Antibody swaps against a Nostoc tetratricopeptide repeat protein

The target is a tetratricopeptide repeat protein from Nostoc, possibly a single domain: MLADIYNDRGLAHFALQDNQAAMLDFNLAIRLNANDYRAYFNRACACGRNGDNFGAVRDFSQVIRLNPSNAQAYVNRGVAQYRVSLNASLLLREEWK

The starting antibody Fv, numbered sequentially along each chain: VH: EVKLEESGGGLVQPGGSMKLSCAASGFTYDLYLIDWVRQSPEKGLEWVAEIIYFLGSSAIHYAESVKGRFTVSRDDSKSSVYLQMNSLRAEDTGIYYCSGGDTEYWGQGTLVTVSA VL: QVVLTQSPGIMSASPGEKVTITCSASSSVKYIYWFQQKPGTSPKLWIYSTLALQSGVPARFRGSGSGTSYSLTISRMEAEDAATYYCQQRGSLPKTFGGGTKLEIK

Computed backbone of the complex, before any changes:
């Protein structure tokens, strides 16, 4: 399917550290197949690379909605949620200092 | 489905107080983040405060312009977040929004007018 | 505090025209969010993590940029795209918005 091709090209861009091109391809894959949890998983990883941990939580949550038995998505969302909470604590410590 | 609704806005004199409510349905008790954002013609969109909640712990942060005057609180039994506004000034006038899910969801806004 | 400067403040575009709105940060940020707002309504999340299109956003929209320079592009203007667009940084406190870009249809 065309959506699978964009997913694969996006992963290649991601591996080459071209987060912008990767994200464009993951957006296209999701547009072509909104039920493809693979594309949401990959986009969540790209959000995390950008430092947007809540964006990662958003996209991993979509993976879980589409495939509730995907153990890796629960683990990765848990890590992203933890990072969001650490950033809040670190900001408090920064303000205090 | 997540739904947010603000209430409690109105007309108030300078130096007065007002409490805004953000009724937030469809959120879980896991990670969530609620922002208070206000909008005026003079300043556009302005972040006011956040509350972030995860696993029984919360953190609350304020914009410098409201620190010491505004207080955010949360009531789990009513699925609501509140903004207590004290010592109100004319520059606090605007439409107040609550947004949730890290800006994914927005209420309709409630107008606060601070005028003699 | 990170100041976001949007350019232009107001612009018009004809149907089918490419539109670019810029958001310049006073210091480096890791990512930008974009919002669309139409008169009488709340802002809507449009793009998150600089690049990720929110559900329901047409594929003609594209985010780009890094560091201090970010943009929102519409490949082909549609009448329904007329709105005010705001950028926001959320990575440091206080969270800050750009001044907005009002996009009008010709």
């Amino acid at each position: 399917m065309l959506a699978d091709i964009y997913n694969d090209r996006g992963l290649a861009h991601f591996a080459l550290q071209d987060n912008q091109a990767a994200m464009l391809d993951f957006n296209l894959a999701i547009r072509l197949n909104a039920n493809d949890y693979r594309a949401y998983f990959n986009r969540a990883c790209a959000c995390g690379r950008n430092g947007d941990n809540f964006g990662a939580v958003r996209d991993f949550s979509q993976v879980i909605r589409l495939n509730p038995s995907n153990a890796q998505a629960y683990v990765n969302r848990g890590v992203a949620q933890y990072r969001v909470s650490l950033n809040a604590s670190l900001l408090l410590r920064e303000e205090w200092k | 489905e997540v739904k947010l609704e603000e209430s409690g806005g109105g007309l108030v004199q300078p130096g007065g107080s007002m409490k805004l409510s953000c009724a937030a349905s469809g959120f879980t008790y896991d990670l969530y983040l609620i922002d208070w954002v206000r909008q005026s013609p003079e300043k556009g969109l302005e972040w006011v405060a956040e509350i972030i909640y995860f696993l029984g712990s919360s953190a609350i942060h304020y914009a410098e312009s409201v620190k010491g005057r505004f207080t955010v609180s949360r009531d789990d039994s009513k699925s609501s977040v509140y903004l207590q506004m004290n010592s109100l000034r004319a520059e606090d006038t605007g439409i107040y929004y609550c947004s949730g899910g890290d800006t994914e969801y927005w209420g309709q806004g409630t107008l606060v007018t601070v005028s003699a | 505090q990170v100041v976001l400067t949007q350019s232009p403040g107001i612009m018009s575009a004809s149907p089918g025209e490419k539109v670019t709105i810029t958001c310049s940060a006073s210091s480096s940020v890791k990512y930008i969010y974009w919002f669309q707002q139409k008169p009488g309504t709340s802002p809507k999340l449009w793009i998150y993590s600089t690049l990720a299109l929110q559900s329901g956003v047409p594929a003609r929209f594209r985010g780009s940029g890094s560091g201090t320079s970010y943009s929102l592009t519409i490949s082909r203007m549609e009448a329904e795209d007329a709105a005010t667009y705001y950028c926001q940084q959320r990575g440091s406190l206080p969270k800050t918005f750009g001044g907005g870009t009002k996009l009008e249809i010709k």

All structures and binding effects here are predicted by computation, not measured at the bench.

Mutant 1 combines heavy-chain p.Asp102Gly and light-chain p.Leu51Ser. Asp102 contacts target Phe54 and Arg58, near the like-charged Asp52; Leu51 contacts target Gln20, Met23 and Asn27. Compare it with the parent (the best design so far): which binds more tightly?

Prediction: The parent, by far. No reliable binding pose emerges. Glycine may give up useful packing on target Phe54, though neither swap is tested alone.

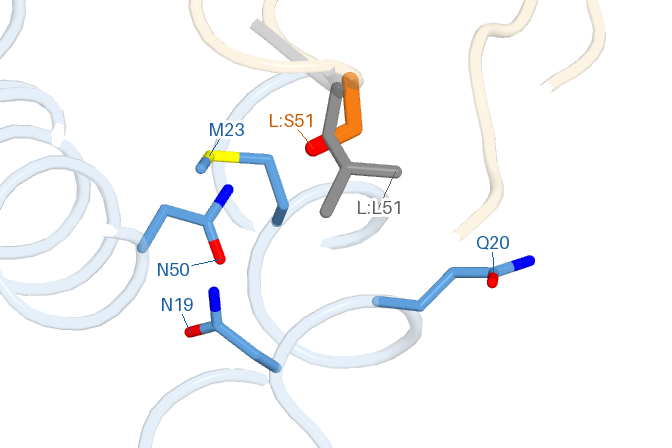
Light-chain p.Leu51Ser overlaid on the parent's pose near target Gln20 and Met23, with the old side chain gray, the new orange and target residues blue. Only one of the repeated predictions is pictured each time, with dashes for its possible hydrogen bonds; the description keeps to bonds found in a majority of the models.

Mutant 2 pairs light-chain p.Tyr31Arg with p.Leu51Ser. Tyr31 rests against target Gly51 and Asp52. Does it retain less affinity than the parent?

Prediction: Yes, much less. Its placement is uncertain. Arginine could in principle pair with target Asp52, but may be a poor substitute for a flat ring against this loop.

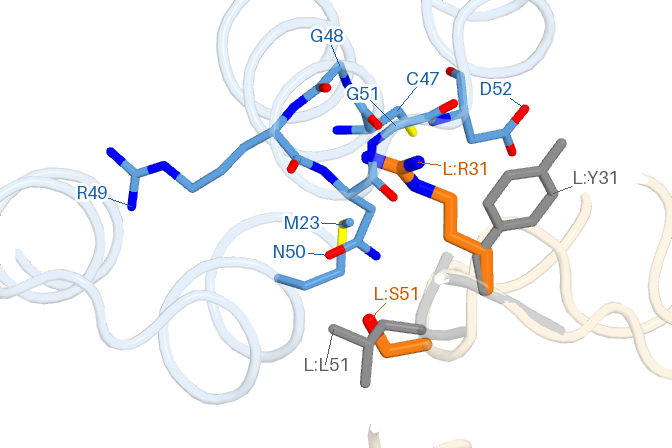
Light-chain p.Tyr31Arg and p.Leu51Ser overlaid on the parent's pose, with target Met23, Gly51 and Asp52.

Mutant 3 carries heavy-chain p.Ile52Val and p.Asp102Tyr. Ile52 touches target Ala88, and Asp102 lies against target Phe54. Is the pair expected to enhance or reduce affinity?

Prediction: Expected to be strongly reducing. Val52 keeps target Ala88 and Tyr102 meets target Phe54, Val57 and Arg58, but the antibody shifts. Heavy-chain Leu31 leaves target Phe54 and light-chain Tyr48 leaves target Cys47, suggesting the ring is too bulky.

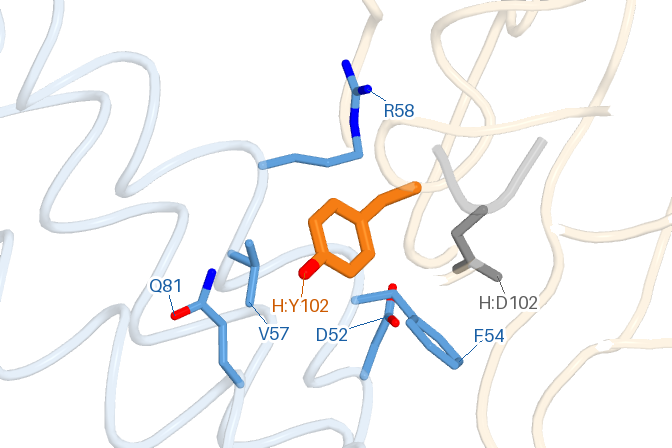
Heavy-chain p.Asp102Tyr with target Phe54, Val57 and Arg58.

Mutant 4 carries heavy-chain p.Ser57Arg and light-chain p.Leu93Tyr. Ser57 has no lasting target contact, while Leu93 touches target Leu91. How does this look for binding?

Prediction: Promising: binding improves, and this becomes the parent. Arg57 makes no lasting contact and Tyr93 only grazes target Ala88, so neither explains the gain directly. Elsewhere, heavy-chain Leu31 loses its packing, heavy-chain Tyr32 settles on target Val57 and Gln81, and heavy-chain Phe54 reaches target Gly78.

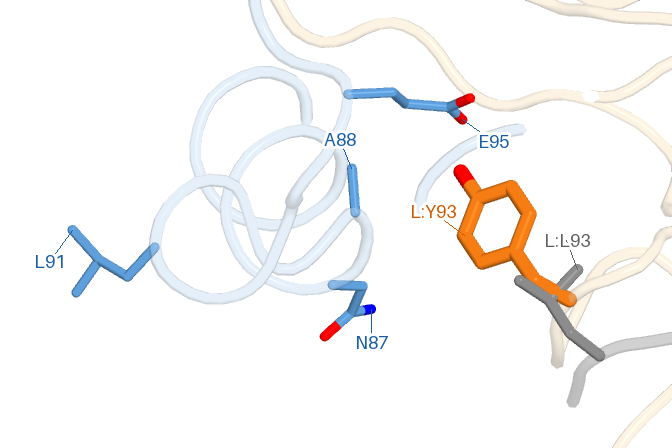
Light-chain p.Leu93Tyr with target Ala88 and Leu91.

Mutant 5 combines heavy-chain p.Asp30Ser and light-chain p.Tyr48Glu. Asp30 hydrogen-bonds to target Ser61. Tyr48, a framework residue, hydrogen-bonds to target Arg43 and Asp59 and lies across Gly55 and Arg58. How does predicted affinity change?

Prediction: It falls sharply, with no dependable pose. Glutamate probably misses the ring's packing and brings negative charge toward target Asp59.

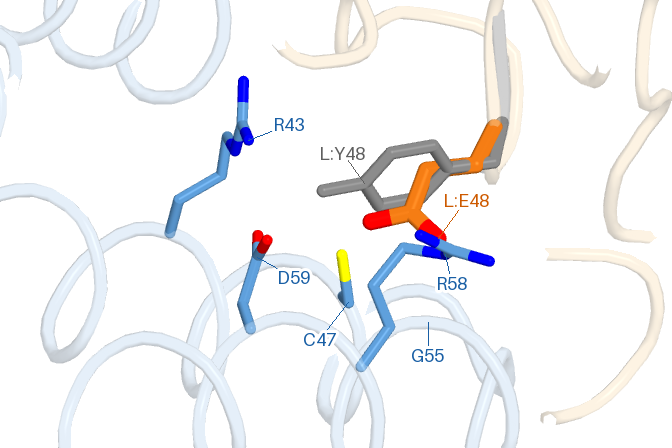
Light-chain p.Tyr48Glu overlaid on the parent's pose, with target Arg43, Arg58 and Asp59.

Mutant 6 carries heavy-chain p.Ile52Val and p.Asp102Glu. In this parent, Ile52 touches target Ser85 and Asp102 touches target Phe54. Which binds more tightly, mutant or parent?

Prediction: The mutant, which becomes the parent. Val52 keeps target Ser85, while Glu102 spans target Phe54, Val57 and Arg58. Mutant 3 also had Val52, albeit on an earlier parent, which suggests that a flexible acid suits this spot beside an arginine better than a ring does.

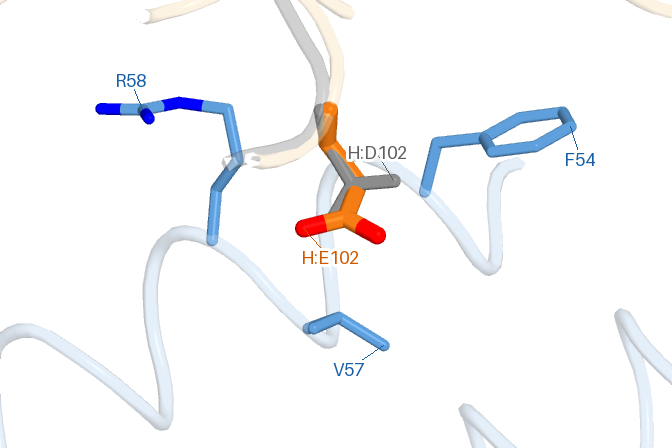
Heavy-chain p.Asp102Glu with target Phe54, Val57 and Arg58.

Mutant 7 combines heavy-chain p.Tyr29Asp and p.Tyr32Phe with light-chain p.Leu51Ser and p.Arg90Ser. The old residues contact, respectively, target Arg77; Gln81 and Val84; Gln20, Met23 and Asn27; and Phe54. Does it retain less affinity than the parent?

Prediction: No, about the same, and the parent stays. Phe32 and Ser90 preserve their packing, Ser51 keeps only the backbone bond to target Asn27, and Asp29 brushes target Arg77 and Gln81. Serine at light-chain 51 thus seems tolerable, pointing toward the accompanying swaps in mutants 1 and 2.

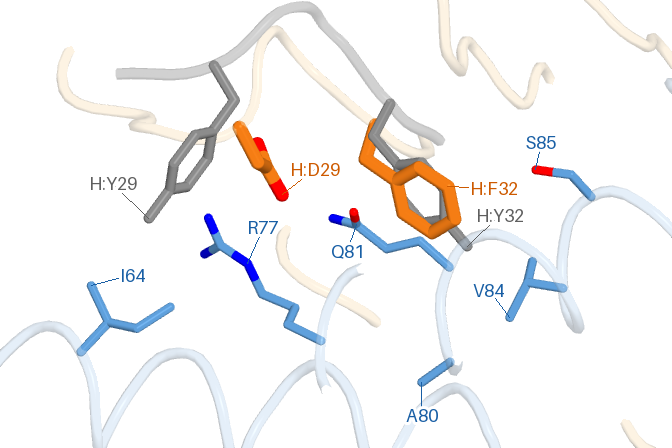
Heavy-chain p.Tyr32Phe and p.Tyr29Asp with target Arg77, Gln81 and Val84.

Mutant 8 carries heavy-chain p.Tyr29His and light-chain p.Tyr93Phe. Tyr29 leans on target Arg77, and Tyr93 on target Ala88. Should these swaps enhance or reduce affinity?

Prediction: They are expected to reduce it greatly. His29 still meets target Arg77, and Phe93 moves to target Leu91. Packing loosens elsewhere, at target Gly51, Asp52 and Arg58, but the new contacts do not show why.

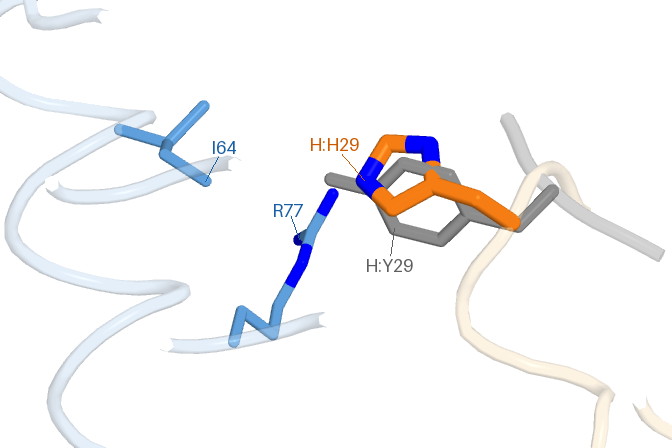
Heavy-chain p.Tyr29His with target Ile64 and Arg77.

Mutant 9 combines heavy-chain p.Tyr105Leu and light-chain p.Tyr33His. Tyr105 skims target Arg65; Tyr33 packs against target Asp52 and hydrogen-bonds to it and the Gly55 backbone. How does binding look?

Prediction: Very poor; binding deteriorates markedly. Leu105 makes no stable contact, and His33 only brushes target Asp52 and Phe54, probably being too short to replace tyrosine's hydrogen bonds. Heavy-chain Glu104 also loses its salt bridge to target Arg65.

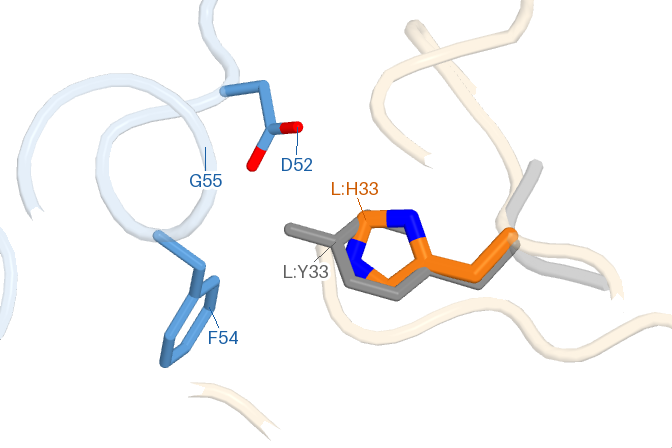
Light-chain p.Tyr33His with target Asp52, Phe54 and Gly55.

Mutant 10 carries heavy-chain p.Glu104Arg and light-chain p.Tyr31Lys. Glu104 forms salt bridges with target Arg58 and Arg65, and Tyr31 covers target Gly51 and Asp52. What happens to predicted affinity?

Prediction: It drops steeply, and no clear pose forms. Reversing the charge at heavy-chain 104 likely turns attraction into repulsion, while lysine removes the ring at light-chain 31.

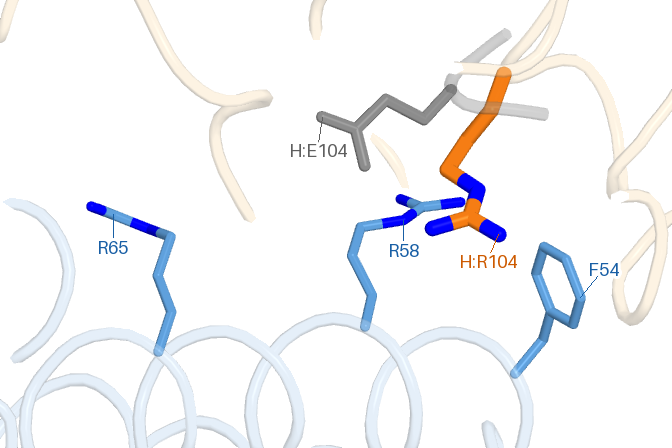
Heavy-chain p.Glu104Arg with target Arg58 and Arg65.

Mutant 11 carries light-chain p.Tyr48Gln and p.Ser49Lys. Tyr48 bridges target Arg43 and Asp59, and Ser49 hydrogen-bonds to target Asp52. Compared with the parent, is this the tighter binder?

Prediction: No, the parent wins by a wide margin. The mutant cannot be placed reliably. Even uncharged glutamine may fail to replace the ring, and lysine may crowd a space that fits serine.

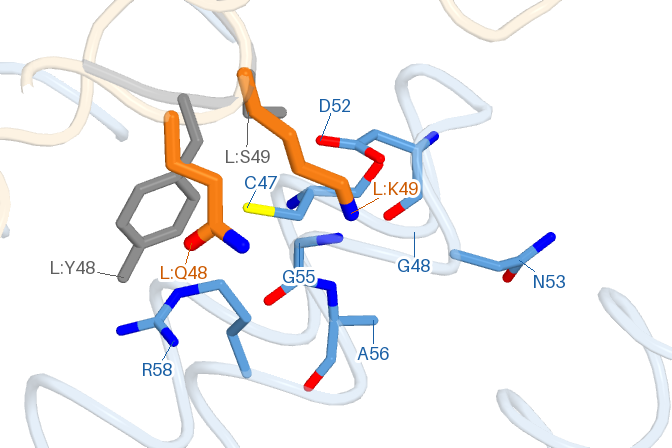
Light-chain p.Tyr48Gln and p.Ser49Lys overlaid on the parent's pose, with target Asp52, Gly55 and Arg58.

Mutant 12 combines heavy-chain p.Gly101Lys and light-chain p.Lys95Glu. Gly101 lightly touches target Arg58, as Lys95 does target Phe54. Does it retain less affinity than the parent?

Prediction: Yes, far less, with the pose unresolved. Lysine at heavy-chain 101 plausibly adds bulk and positive charge beside target Arg58, though the light-chain charge reversal may also matter.

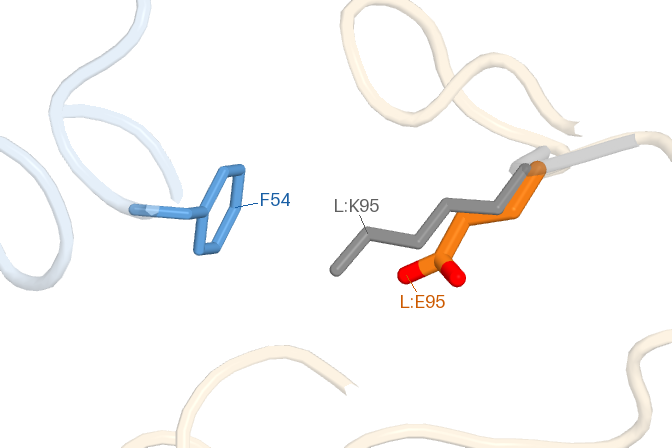
Light-chain p.Lys95Glu overlaid on the parent's pose, with target Phe54.

Mutant 13 combines heavy-chain p.Tyr29Asp with light-chain p.Lys30Asn, p.Leu51Ser and p.Leu53His. Tyr29 rests on target Arg77, Lys30's backbone bonds to target Asn50, Leu51 contacts target Gln20, Met23 and Asn27, and Leu53 grazes target Asn27 and Arg43. Is the set expected to enhance or reduce affinity?

Prediction: Expected to be enhancing, and this becomes the parent. Asp29 forms a salt bridge with target Arg77. Asn30 adds a hydrogen bond to the target Asn50 backbone, Ser51 adds one to target Asn27, and His53 bonds to and packs against target Arg31. These polar matches probably help collectively; Asp29 and Ser51 brought no net gain alongside the other swaps in mutant 7.

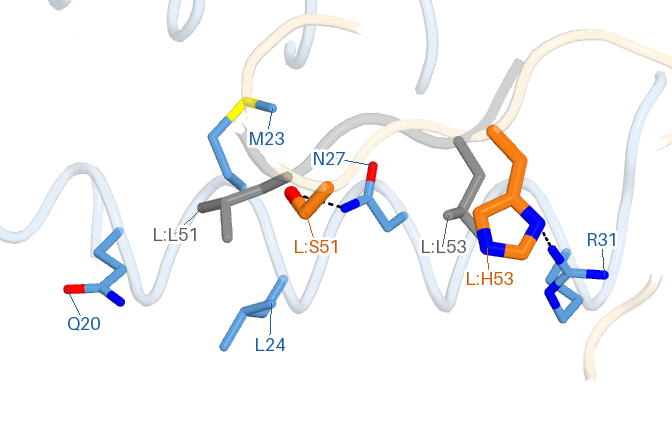
Light-chain p.Leu51Ser and p.Leu53His with target Met23, Asn27 and Arg31.

Mutant 14 carries heavy-chain p.Tyr32His and light-chain p.Tyr48Asp. Tyr32 lies on target Gln81 and Val84; Tyr48 contacts target Arg43, Gly55, Arg58 and Asp59. What is the outlook for binding?

Prediction: Poor; binding worsens greatly, and no convincing pose appears. Like glutamate and glutamine, aspartate probably cannot supply tyrosine's packing at light-chain 48, although each came with another swap.

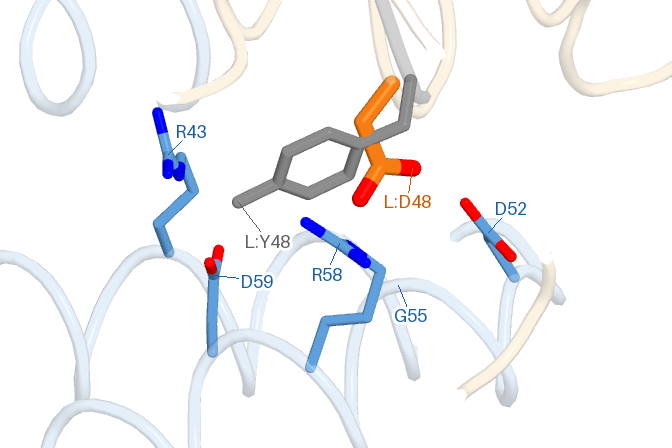
Light-chain p.Tyr48Asp overlaid on the parent's pose, with target Arg43, Arg58 and Asp59.

Mutant 15 combines heavy-chain p.Val52Ile with light-chain p.Tyr31Leu, p.Ala52Ile and p.Arg90Asn. The old residues touch, respectively, target Val84 and Ser85; Gly51 and Asp52; Arg43; and Phe54. Which way does predicted affinity move?

Prediction: It falls a long way. Heavy-chain Ile52 makes only glancing contacts, Leu31 loses target Gly51, light-chain Ile52 adds target Met23, and Asn90 keeps target Phe54. New heavy-chain hydrogen bonds to target Arg77 and Gln81 apparently cannot offset those lost from light-chain Asn30 and Tyr33 to target Asn50 and Asp52.

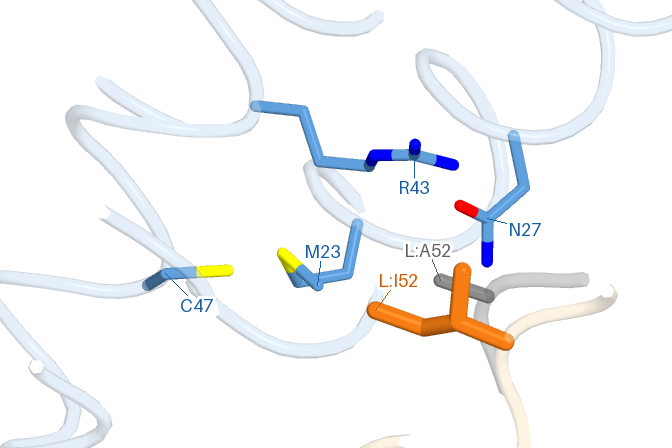
Light-chain p.Ala52Ile with target Met23 and Arg43.

Mutant 16 combines heavy-chain p.Tyr32Thr and p.Glu102Lys with light-chain p.Asn30Glu and p.Ser49Ile. Tyr32 packs against target Gln81 and Val84, and Glu102 against target Phe54, Val57 and Arg58. Asn30 and Ser49 hydrogen-bond to target Asn50 and Asp52, respectively. Which binds more tightly, mutant or parent?

Prediction: The parent, by far. The mutant finds no trustworthy pose. Lys102 may repel target Arg58, and Ile49 lacks serine's hydroxyl, but the causes cannot be separated.

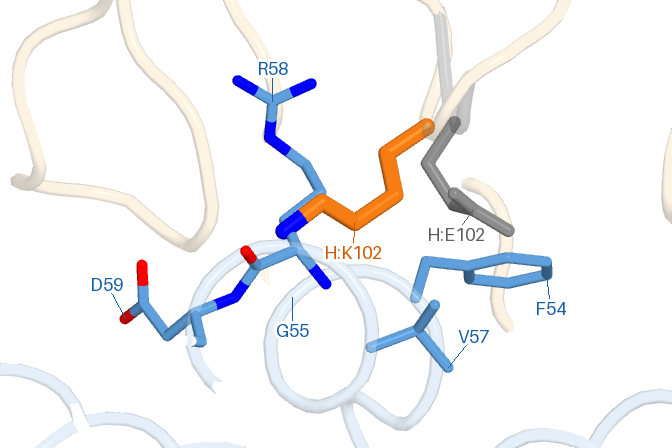
Heavy-chain p.Glu102Lys overlaid on the parent's pose, with target Phe54, Val57 and Arg58.

The best design is mutant 13, which also inherits the swaps of mutants 4 and 6. Its modelled interface is confident, and it is predicted to bind far better than the starting antibody.

Its sequence: VH: EVKLEESGGGLVQPGGSMKLSCAASGFTDDLYLIDWVRQSPEKGLEWVAEIVYFLGRSAIHYAESVKGRFTVSRDDSKSSVYLQMNSLRAEDTGIYYCSGGETEYWGQGTLVTVSA VL: QVVLTQSPGIMSASPGEKVTITCSASSSVNYIYWFQQKPGTSPKLWIYSTSAHQSGVPARFRGSGSGTSYSLTISRMEAEDAATYYCQQRGSYPKTFGGGTKLEIK

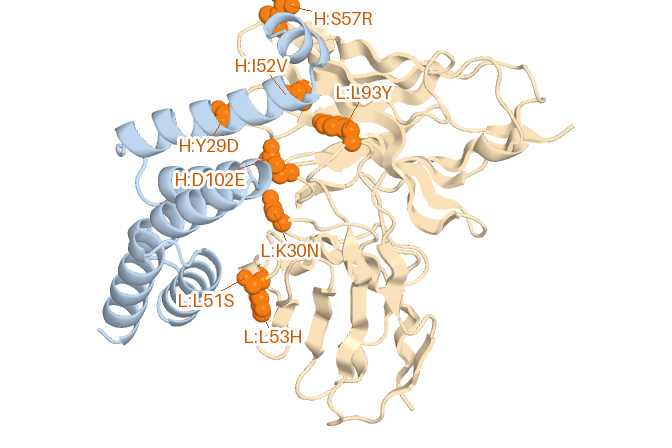
The final complex, with the target pale blue, the antibody pale orange and side chains that differ from the start as orange spheres.

For this target, the predictions favor tyrosines at light-chain 31, 33 and 48, covering target Gly51, Asp52 and Gly55 and hydrogen-bonding to Asp52, Arg43 and Asp59, with a small serine at light-chain 49. They favor acids facing the target's arginines: glutamates at heavy-chain 102 and 104 by Arg58, and aspartate at heavy-chain 29 by Arg77. Rings at heavy-chain 32 and 54 and valine at heavy-chain 52 cover the target helix around Gln81 and Val84, while polar residues at light-chain 30, 51 and 53 match target Asn50, Asn27 and Arg31.

Because swaps always came in groups, these preferences are inferences. The predictions argue against positive charge at heavy-chain 101, 102 or 104, glycine or a bulky ring at heavy-chain 102, enlarging light-chain Ser49, and replacing the central light-chain tyrosines.